Researcher: A glutamate on one of the target's helices stands out, with both antibody chains crowding around it. The target is a plant bHLH transcription factor ACT-like domain-containing protein from Miscanthus lutarioriparius, and the binder is an Fv, numbered sequentially along each chain.

Target: MQVTVETLGVQGSFLVNVFSDKSCPGLLVSVLEAFDELGLSVLQATASCADSFRLEAVGGENVADNVDEHVVKQAVLQAVRNCSESGSEQDEE

Starting Fv: VH: EVQLVQSGAEVKKPGASVKVSCKASGYTATSYIMHWVRQAPGQGLEWMGRIIVGLGDTNYAQKFQGRVTMTRDTSISTAYMELSRLRSDDTAVYYCARLAGGYWGQGTLVTVSS VL: QSVLTQPPSVSEAPRQRVTISCSGSSSLSDDKPVHWYQQLPGKAPKLLIYYNNLRPAGVSDRFSGSKSGTSASLAISGLQSEDEADYYCAALDFSRSITVFGGGTKLTVL

The predicted pose of the binder on its target:
Amino acid sequence: MQVTVETLGVQGSFLVNVFSDKSCPGLLVSVLEAFDELGLSVLQATASCADSFRLEAVGGENVADNVDEHVVKQAVLQAVRNCSESGSEQDEE
Amino acid sequence: EVQLVQSGAEVKKPGASVKVSCKASGYTATSYIMHWVRQAPGQGLEWMGRIIVGLGDTNYAQKFQGRVTMTRDTSISTAYMELSRLRSDDTAVYYCARLAGGYWGQGTLVTVSS
Amino acid sequence: QSVLTQPPSVSEAPRQRVTISCSGSSSLSDDKPVHWYQQLPGKAPKLLIYYNNLRPAGVSDRFSGSKSGTSASLAISGLQSEDEADYYCAALDFSRSITVFGGGTKLTVL
């Protein structure tokens, strides 16, 4: 599982890449919830959810005081961990 | 400038439904999470649910399961919350909000009275 | 269920510092970010602090947030009369994908 985050030239915007060789139900939702907790919205994104999970997203549109690449990366990593730990529960409906 | 503009106040009878709209203007985002929060007179904030507008995915507070429906129309950047089988204790101001995004609608007063 | 507890009211003199607590044993842990809102009478809530300690642009540095264990705090320094308002904490419960608000705290500046 790999998460990379880099600041784009526009302040408050981040390019986020998530790759996991195990796709789990609700993983995309969990990552989008992490964006929401940081006040980020999705400006554009591409997601693939087949045998593996891959997301490339540009998050922005909110002015964060001290949000940097590390904060965004840790939030996304936590979302992925939370989804994996709860993936044995019934979240298919 | 980003703004959330809600539909106007409504007066309803018990048993009716209400649908509140929330137009997001000034946004260029393709997805974000819209939350709905209500506040009864003299009381605190109560989370009702949220919709991920890019996906249409919803999750509701247990108290409102079966009575609330959240939808959106991305072509006009508008989210909706519909609450059915209204009762007097549903009288409240209903807000749409980007919680950590820091944008709140102006609130929509819904009064339920016989 | 009531999962976030705030004191119903706090008061303090002008120019002093006040803290408002937010606690929730099972619903507020290290991995549940906390947000803080100010609500002036008759107005919609306004974001003061998000993700534990981040301050949005335009919010005074007199406002700060912290979180430790199952407890979070909002601190307001240099109290001014315009700080009189209701204050709410909120947290996302990732395991249930729900948001919970605290009961709110009324701040009075004496």
């Amino acid at each position: 599982m790999q998460v990379t985050v880099e600041t784009l030239g526009v302040q408050g915007s981040f390019l986020v890449n998530v790759f996991s060789d195990k796709s789990c139900p609700g993983l995309l939702v969990s990552v989008l919830e992490a964006f929401d907790e940081l006040g980020l919205s999705v400006l554009q994104a591409t997601a693939s959810c087949a045998d593996s999970f891959r997301l490339e997203a540009v998050g922005g549109e909110n002015v964060a005081d001290n949000v940097d690449e590390h904060v965004v990366k840790q939030a996304v990593l936590q979302a992925v961990r939370n989804c994996s730990e709860s993936g044995s529960e019934q979240d298919e409906e | 400038e980003v703004q959330l503009v809600q539909s106007g106040a409504e007066v309803k009878k018990p048993g009716a439904s209400v649908k509140v709209s929330c137009k997001a203007s000034g946004y260029t985002a393709t997805s974000y999470i819209m939350h709905w929060v209500r506040q009864a007179p003299g009381q605190g904030l109560e989370w009702m649910g949220r919709i991920i507008v890019g996906l249409g995915d919803t999750n509701y507070a247990q108290k409102f399961q079966g009575r609330v429906t959240m939808t959106r129309d991305t072509s006009i950047s508008t989210a909706y919350m519909e609450l059915s089988r209204l009762r007097s204790d549903d009288t409240a101001v209903y807000y749409c909000a980007r919680l950590a995004g820091g944008y709140w609608g102006q609130g929509t007063l819904v009064t339920v009275s016989s | 269920q009531s999962v976030l507890t705030q004191p119903p009211s706090v008061s303090e003199a002008p120019r002093q510092r006040v803290t408002i607590s937010c606690s929730g044993s099972s619903s507020l842990s290290d991995d549940k970010p906390v947000h803080w809102y100010q609500q002036l009478p008759g107005k919609a809530p306004k974001l003061l602090i998000y993700y534990n300690n981040l301050r949005p642009a335009g919010v005074s540095d007199r406002f700060s947030g912290s979180k430790s264990g199952t407890s979070a705090s909002l601190a307001i320094s240099g109290l001014q009369s315009e700080d009189e308002a209701d204050y709410y904490c909120a947290a996302l419960d990732f395991s249930r994908s729900i948001t919970v608000f605290g009961g709110g705290t009324k701040l009075t500046v004496l």

Modeller: That is Glu37, which shares an acidic face with Glu33 and Asp36. All structures and binding effects here are computed, not measured.

Researcher: The first trial pairs heavy-chain Ser31Pro with light-chain Tyr50Asp. The serine lies against target Val42, hydrogen-bonding backbone to backbone, and the framework tyrosine covers target Leu38 and Ala64.

Modeller: The pair ranks far lower, with no reliable pose. Proline may disturb the backbone pairing, and aspartate puts charge against a nonpolar patch.

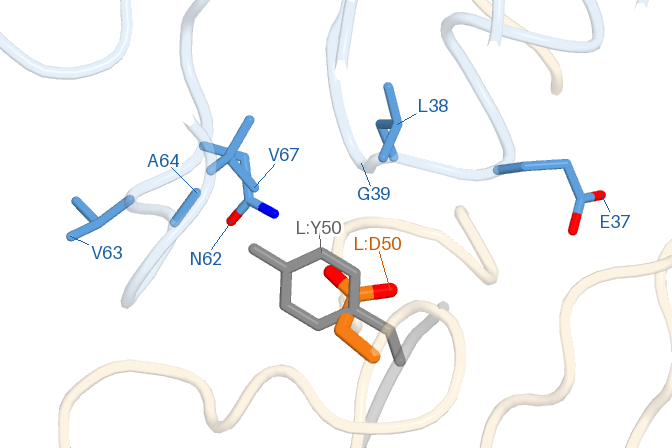
Light-chain Tyr50Asp overlaid on the earlier pose near target Leu38 and Ala64, with the old side chain gray, the new orange and target residues blue. Here and below, any dashes link polar atoms that lie close in one sampled model; a bond that most other predictions lack is treated as absent in the text.

Researcher: What about heavy-chain Thr28Glu? This CDR-H1 threonine hydrogen-bonds to target Glu61.

Modeller: It comes out far behind in the prediction, and its placement is uncertain. The two glutamates probably repel.

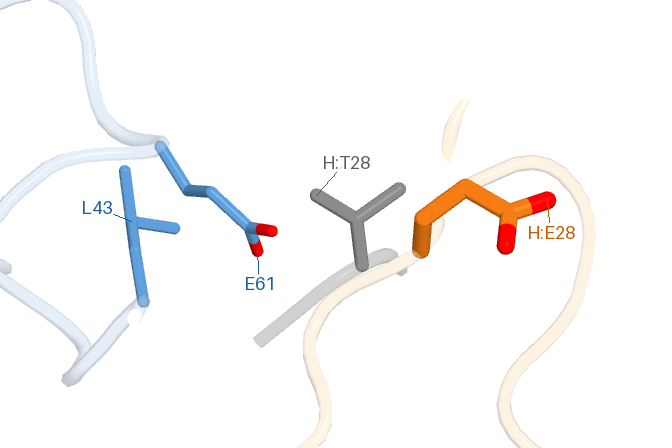
Heavy-chain Thr28Glu overlaid on the earlier pose, with target Leu43 and Glu61.

Researcher: And heavy-chain Ala100His with light-chain Arg55Tyr? The CDR-H3 alanine rests on target Glu37, while the arginine has no lasting contact.

Modeller: They are predicted to destabilize the complex greatly, leaving no dependable pose. Histidine may be too bulky against the helix, though the tyrosine could contribute.

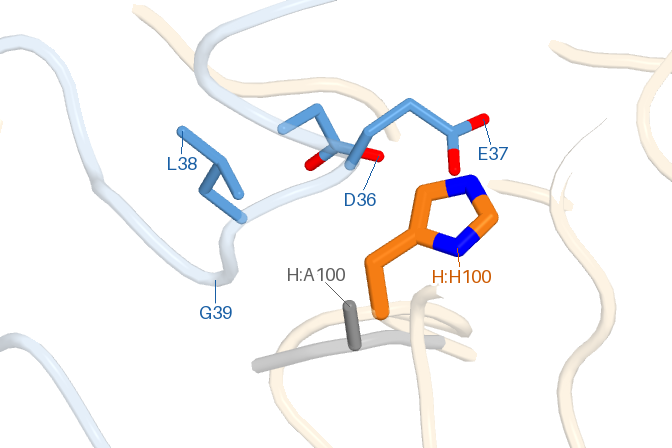
Heavy-chain Ala100His beside target Asp36, Glu37 and Leu38.

Researcher: Heavy-chain Tyr32Gly changes a CDR-H1 residue that only grazes target Ser41.

Modeller: It ranks far lower and finds no settled position. So light a contact cannot explain that; perhaps the ring supports the loop.

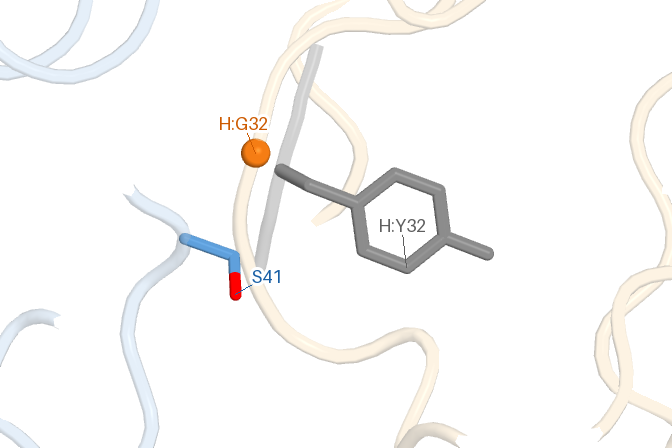
Heavy-chain Tyr32Gly overlaid on the earlier pose, with target Ser41.

Researcher: Next is heavy-chain Asp57Pro with light-chain Ser97Thr. The aspartate brushes target Val29, and the serine hydrogen-bonds to target Glu33.

Modeller: This variant falls far behind in the prediction, its pose unresolved. Proline might distort CDR-H2, or threonine's methyl might misalign the hydroxyl.

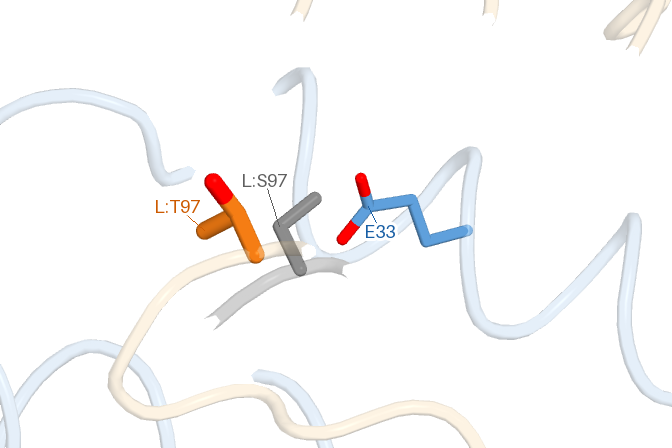
Light-chain Ser97Thr beside target Glu33.

Researcher: How about heavy-chain Ile33Tyr and Asp57Met? The isoleucine sits against target Glu33 and Asp36, and the aspartate again skims Val29.

Modeller: A large destabilization is predicted, without a trustworthy pose. Tyrosine may overfill the space by the helix, but neither mutation is isolated.

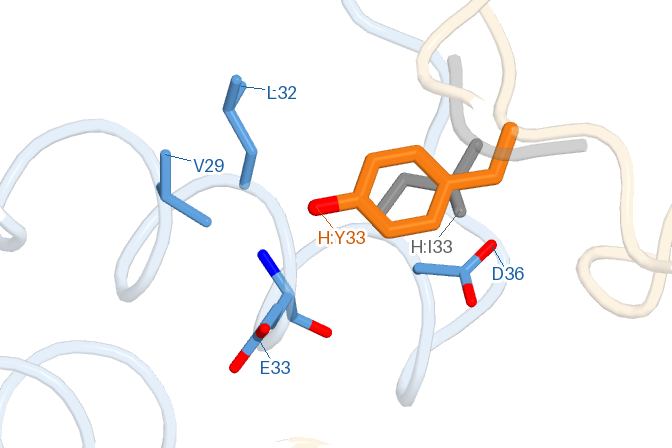
Heavy-chain Ile33Tyr among target Leu32, Glu33 and Asp36.

Researcher: Then heavy-chain Arg98Ala with light-chain Leu92Tyr? The arginine forms a salt bridge with target Asp36, and the leucine leans on Glu37.

Modeller: They rank far lower, and the docking is uncertain. Alanine cannot supply that charge pairing, and tyrosine may crowd the helix.

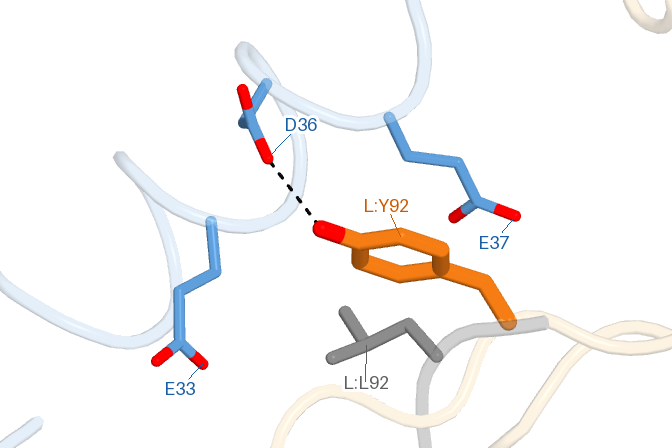
Light-chain Leu92Tyr near target Glu33, Asp36 and Glu37.

Researcher: Heavy-chain Ala100Leu comes with light-chain Leu54Ile. The alanine meets target Glu37, and the CDR-L2 leucine lightly touches target Leu38, Asn66 and Val67.

Modeller: The prediction puts them far behind, with no clear binding mode. As with histidine, heavy-chain position 100 may lack room, although both trials include another mutation.

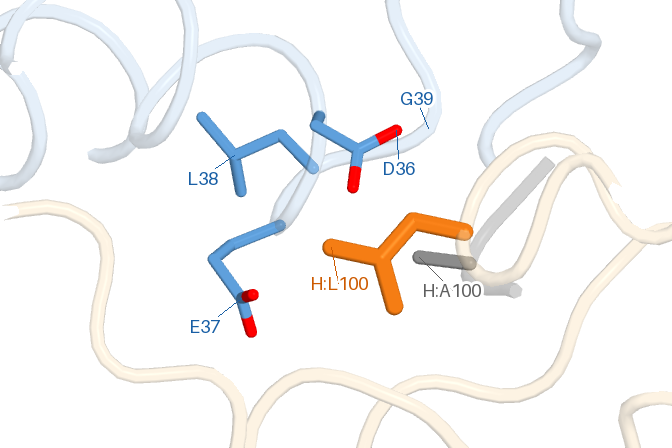
Heavy-chain Ala100Leu overlaid on the earlier pose, with target Asp36, Glu37 and Leu38.

Researcher: What does light-chain Tyr50Pro do, where the ring covers target Leu38 and Ala64?

Modeller: It is predicted to destabilize the complex severely and yields no reliable pose. Like aspartate, proline probably cannot cover that patch, and it may strain the framework. The starting design remains the incumbent.

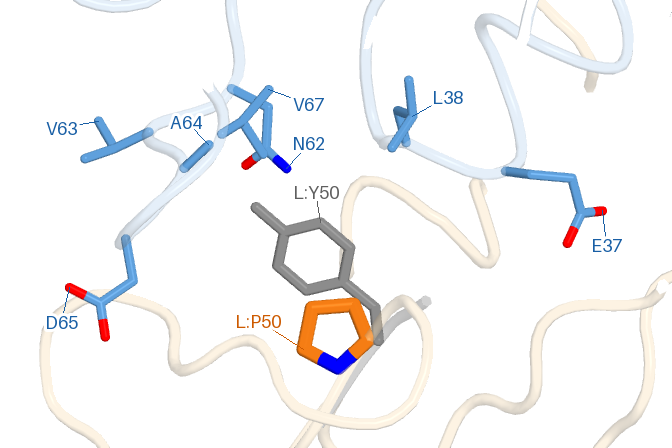
Light-chain Tyr50Pro overlaid on the earlier pose, with target Leu38, Ala64 and Val67.

Researcher: And heavy-chain Gly101Asn? This CDR-H3 glycine just reaches target Gly39 and Asn62.

Modeller: It ranks higher and becomes the incumbent. Asparagine lies against Gly39 and hydrogen-bonds to the backbones of target Gly39 and Glu61. The pose shifts, and heavy-chain Arg98 gains a hydrogen bond to target Ser41. The amide likely helps by satisfying exposed loop backbone, which glycine has no side chain to reach.

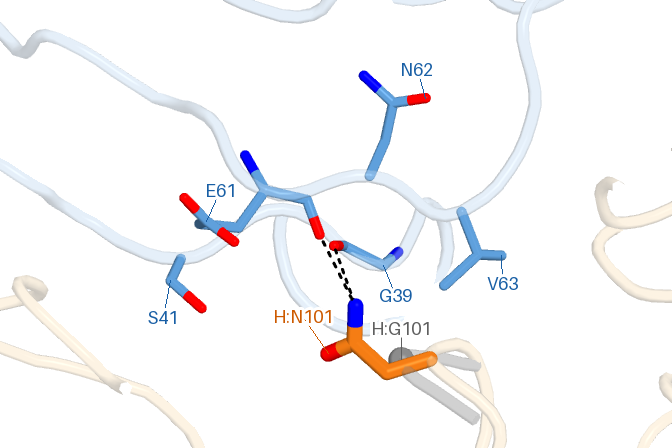
Heavy-chain Gly101Asn among target Gly39, Glu61 and Asn62.

Researcher: On that incumbent, how do heavy-chain Ile33Leu and light-chain Leu92His fare? The isoleucine contacts target Glu33 and Asp36, and the leucine contacts Glu37.

Modeller: They come out ahead in the prediction, and both are kept. The new leucine retains isoleucine's partners, while histidine stays against Glu37 and hydrogen-bonds to Glu33. Light-chain Tyr51 gains a hydrogen bond to target Gln78, and light-chain Phe94 settles against target Ala34 and Gln78, though light-chain Tyr50 loses target Val67. A compact ring that donates hydrogen bonds plausibly suits these acids, but the credit cannot be divided.

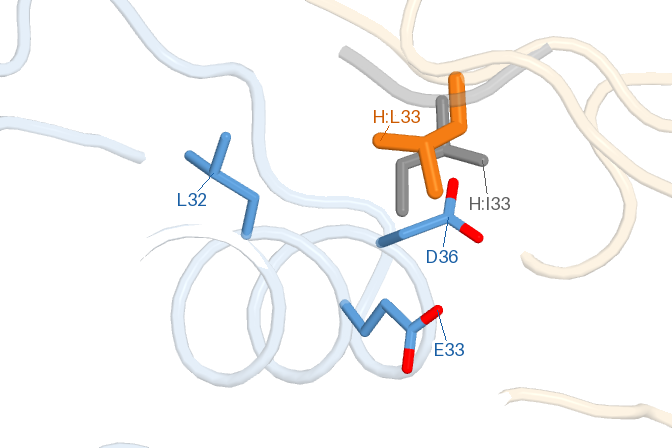
Heavy-chain Ile33Leu beside target Leu32, Glu33 and Asp36.

Researcher: Now heavy-chain Leu33Glu joins light-chain Leu54Ile. The former leucine rests on target Glu33 and Asp36; the latter grazes Leu38, Asn66, Val67 and Val71.

Modeller: The pair ranks far lower, lacking a credible pose. Repulsion from the target's acids is likely, although Leu54Ile, seen only in losing pairs, may also hurt.

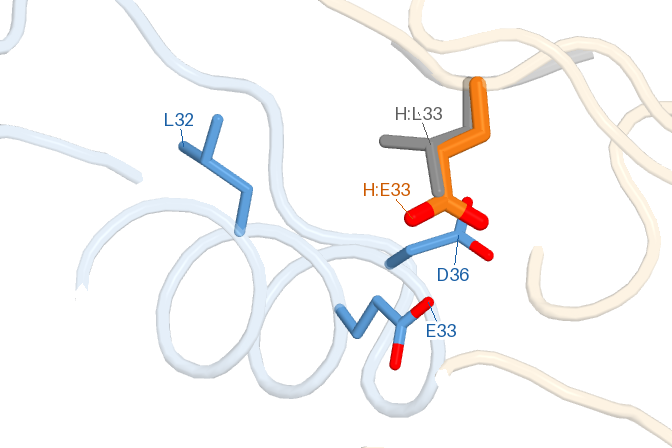
Heavy-chain Leu33Glu overlaid on the earlier pose, with target Leu32, Glu33 and Asp36.

Researcher: What of heavy-chain Tyr32Thr and Ile52Phe? The tyrosine brushes target Ser41, and the CDR-H2 isoleucine nestles against target Val29 and Leu32.

Modeller: They land far behind in the prediction. Both positions keep their partners, but heavy-chain Leu55 loses target Leu28 and Leu32. Phenylalanine may push it away, and threonine, like glycine, may deprive CDR-H1 of the ring's support.

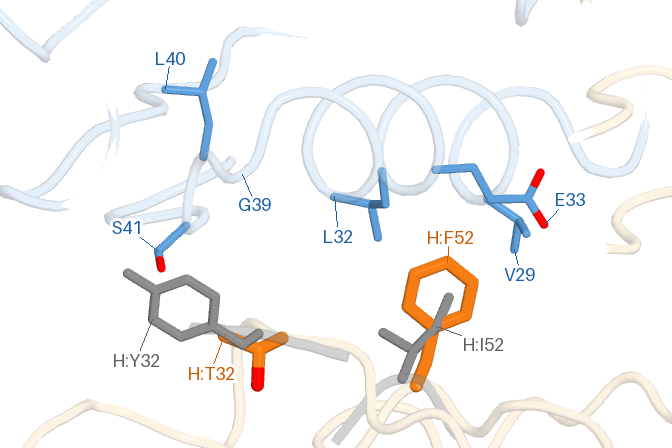
Heavy-chain Ile52Phe and Tyr32Thr, with target Val29, Leu32 and Ser41.

Researcher: And heavy-chain Ala29Lys with light-chain Ser29Lys? Neither original residue touches the target consistently.

Modeller: The pair is predicted to stabilize the complex and joins the incumbent. The heavy-chain lysine skims target Val42 and Leu43, heavy-chain Thr30 gains contact with Leu43, and the light-chain lysine makes no persistent contact. These contacts explain little, but added positive charge may suit an acidic target.

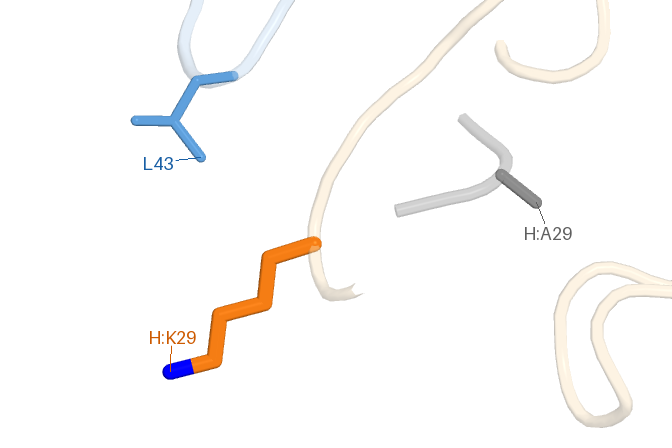
Heavy-chain Ala29Lys near target Leu43, with the old binder overlaid on the new pose.

Researcher: What about heavy-chain Thr30Val and Asn101Thr? The threonine lies on target Val42 and Leu43. The asparagine rests on Gly39, hydrogen-bonding to its backbone, while its own backbone bonds to target Asn62.

Modeller: They rank lower and are dropped. Val30 keeps Leu43 and pairs backbones with Val42, and heavy-chain Lys29 and Ser31 gain packing on that strand. Thr101 touches Gly39 and Val63 but loses asparagine's hydrogen bonds. That loss may outweigh the packing, though valine's part is unknown.

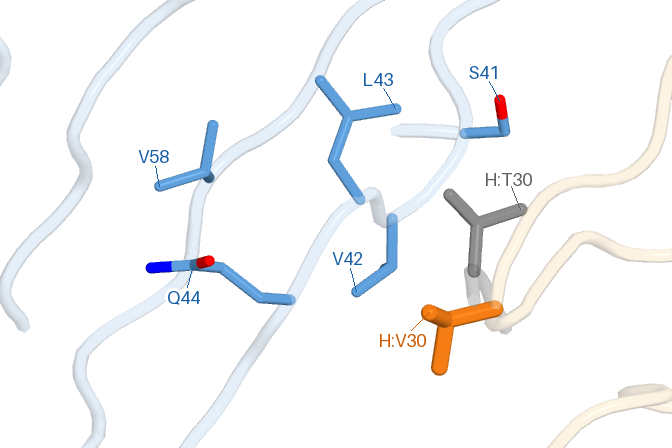
Heavy-chain Thr30Val beside target Ser41, Val42 and Leu43.

Researcher: Which design is best overall?

Modeller: The one carrying heavy-chain Ala29Lys, Ile33Leu and Gly101Asn with light-chain Ser29Lys and Leu92His. It ranks far higher than the start, with a confidently predicted interface.

Final Fv: VH: EVQLVQSGAEVKKPGASVKVSCKASGYTKTSYLMHWVRQAPGQGLEWMGRIIVGLGDTNYAQKFQGRVTMTRDTSISTAYMELSRLRSDDTAVYYCARLANGYWGQGTLVTVSS VL: QSVLTQPPSVSEAPRQRVTISCSGSSSLKDDKPVHWYQQLPGKAPKLLIYYNNLRPAGVSDRFSGSKSGTSASLAISGLQSEDEADYYCAAHDFSRSITVFGGGTKLTVL

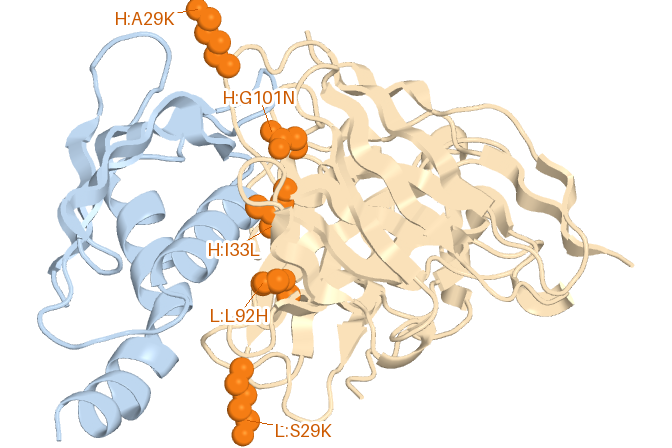
The final complex, with the target pale blue, the binder pale orange and side chains that differ from the start as orange spheres.

Researcher: So what does this target want?

Modeller: The predictions favor cations and hydrogen-bond donors around its acidic helix: heavy-chain Arg50 and light-chain His92 and Ser97 for Glu33, heavy-chain His35 and Arg98 for Asp36, and light-chain His35 for Glu37. Close against that helix, they favor a small residue at heavy-chain 100 and a medium aliphatic one at heavy-chain 33.

The nonpolar flanks take aliphatic heavy-chain Ile52 and Leu55 around target Leu32, and aromatic light-chain Tyr50 and Tyr51 over Leu38, with light-chain Phe94 by Ala34. Exposed target backbone takes heavy-chain Ser31 at Val42 and the amide of heavy-chain Asn101 at Gly39.

The predictions disfavor acids facing the target's acids and the loss of heavy-chain Tyr32 or light-chain Tyr50. Extra bulk at heavy-chain 33, 52 or 100 and prolines in the contacting loops also look risky, though that evidence comes only from paired mutations.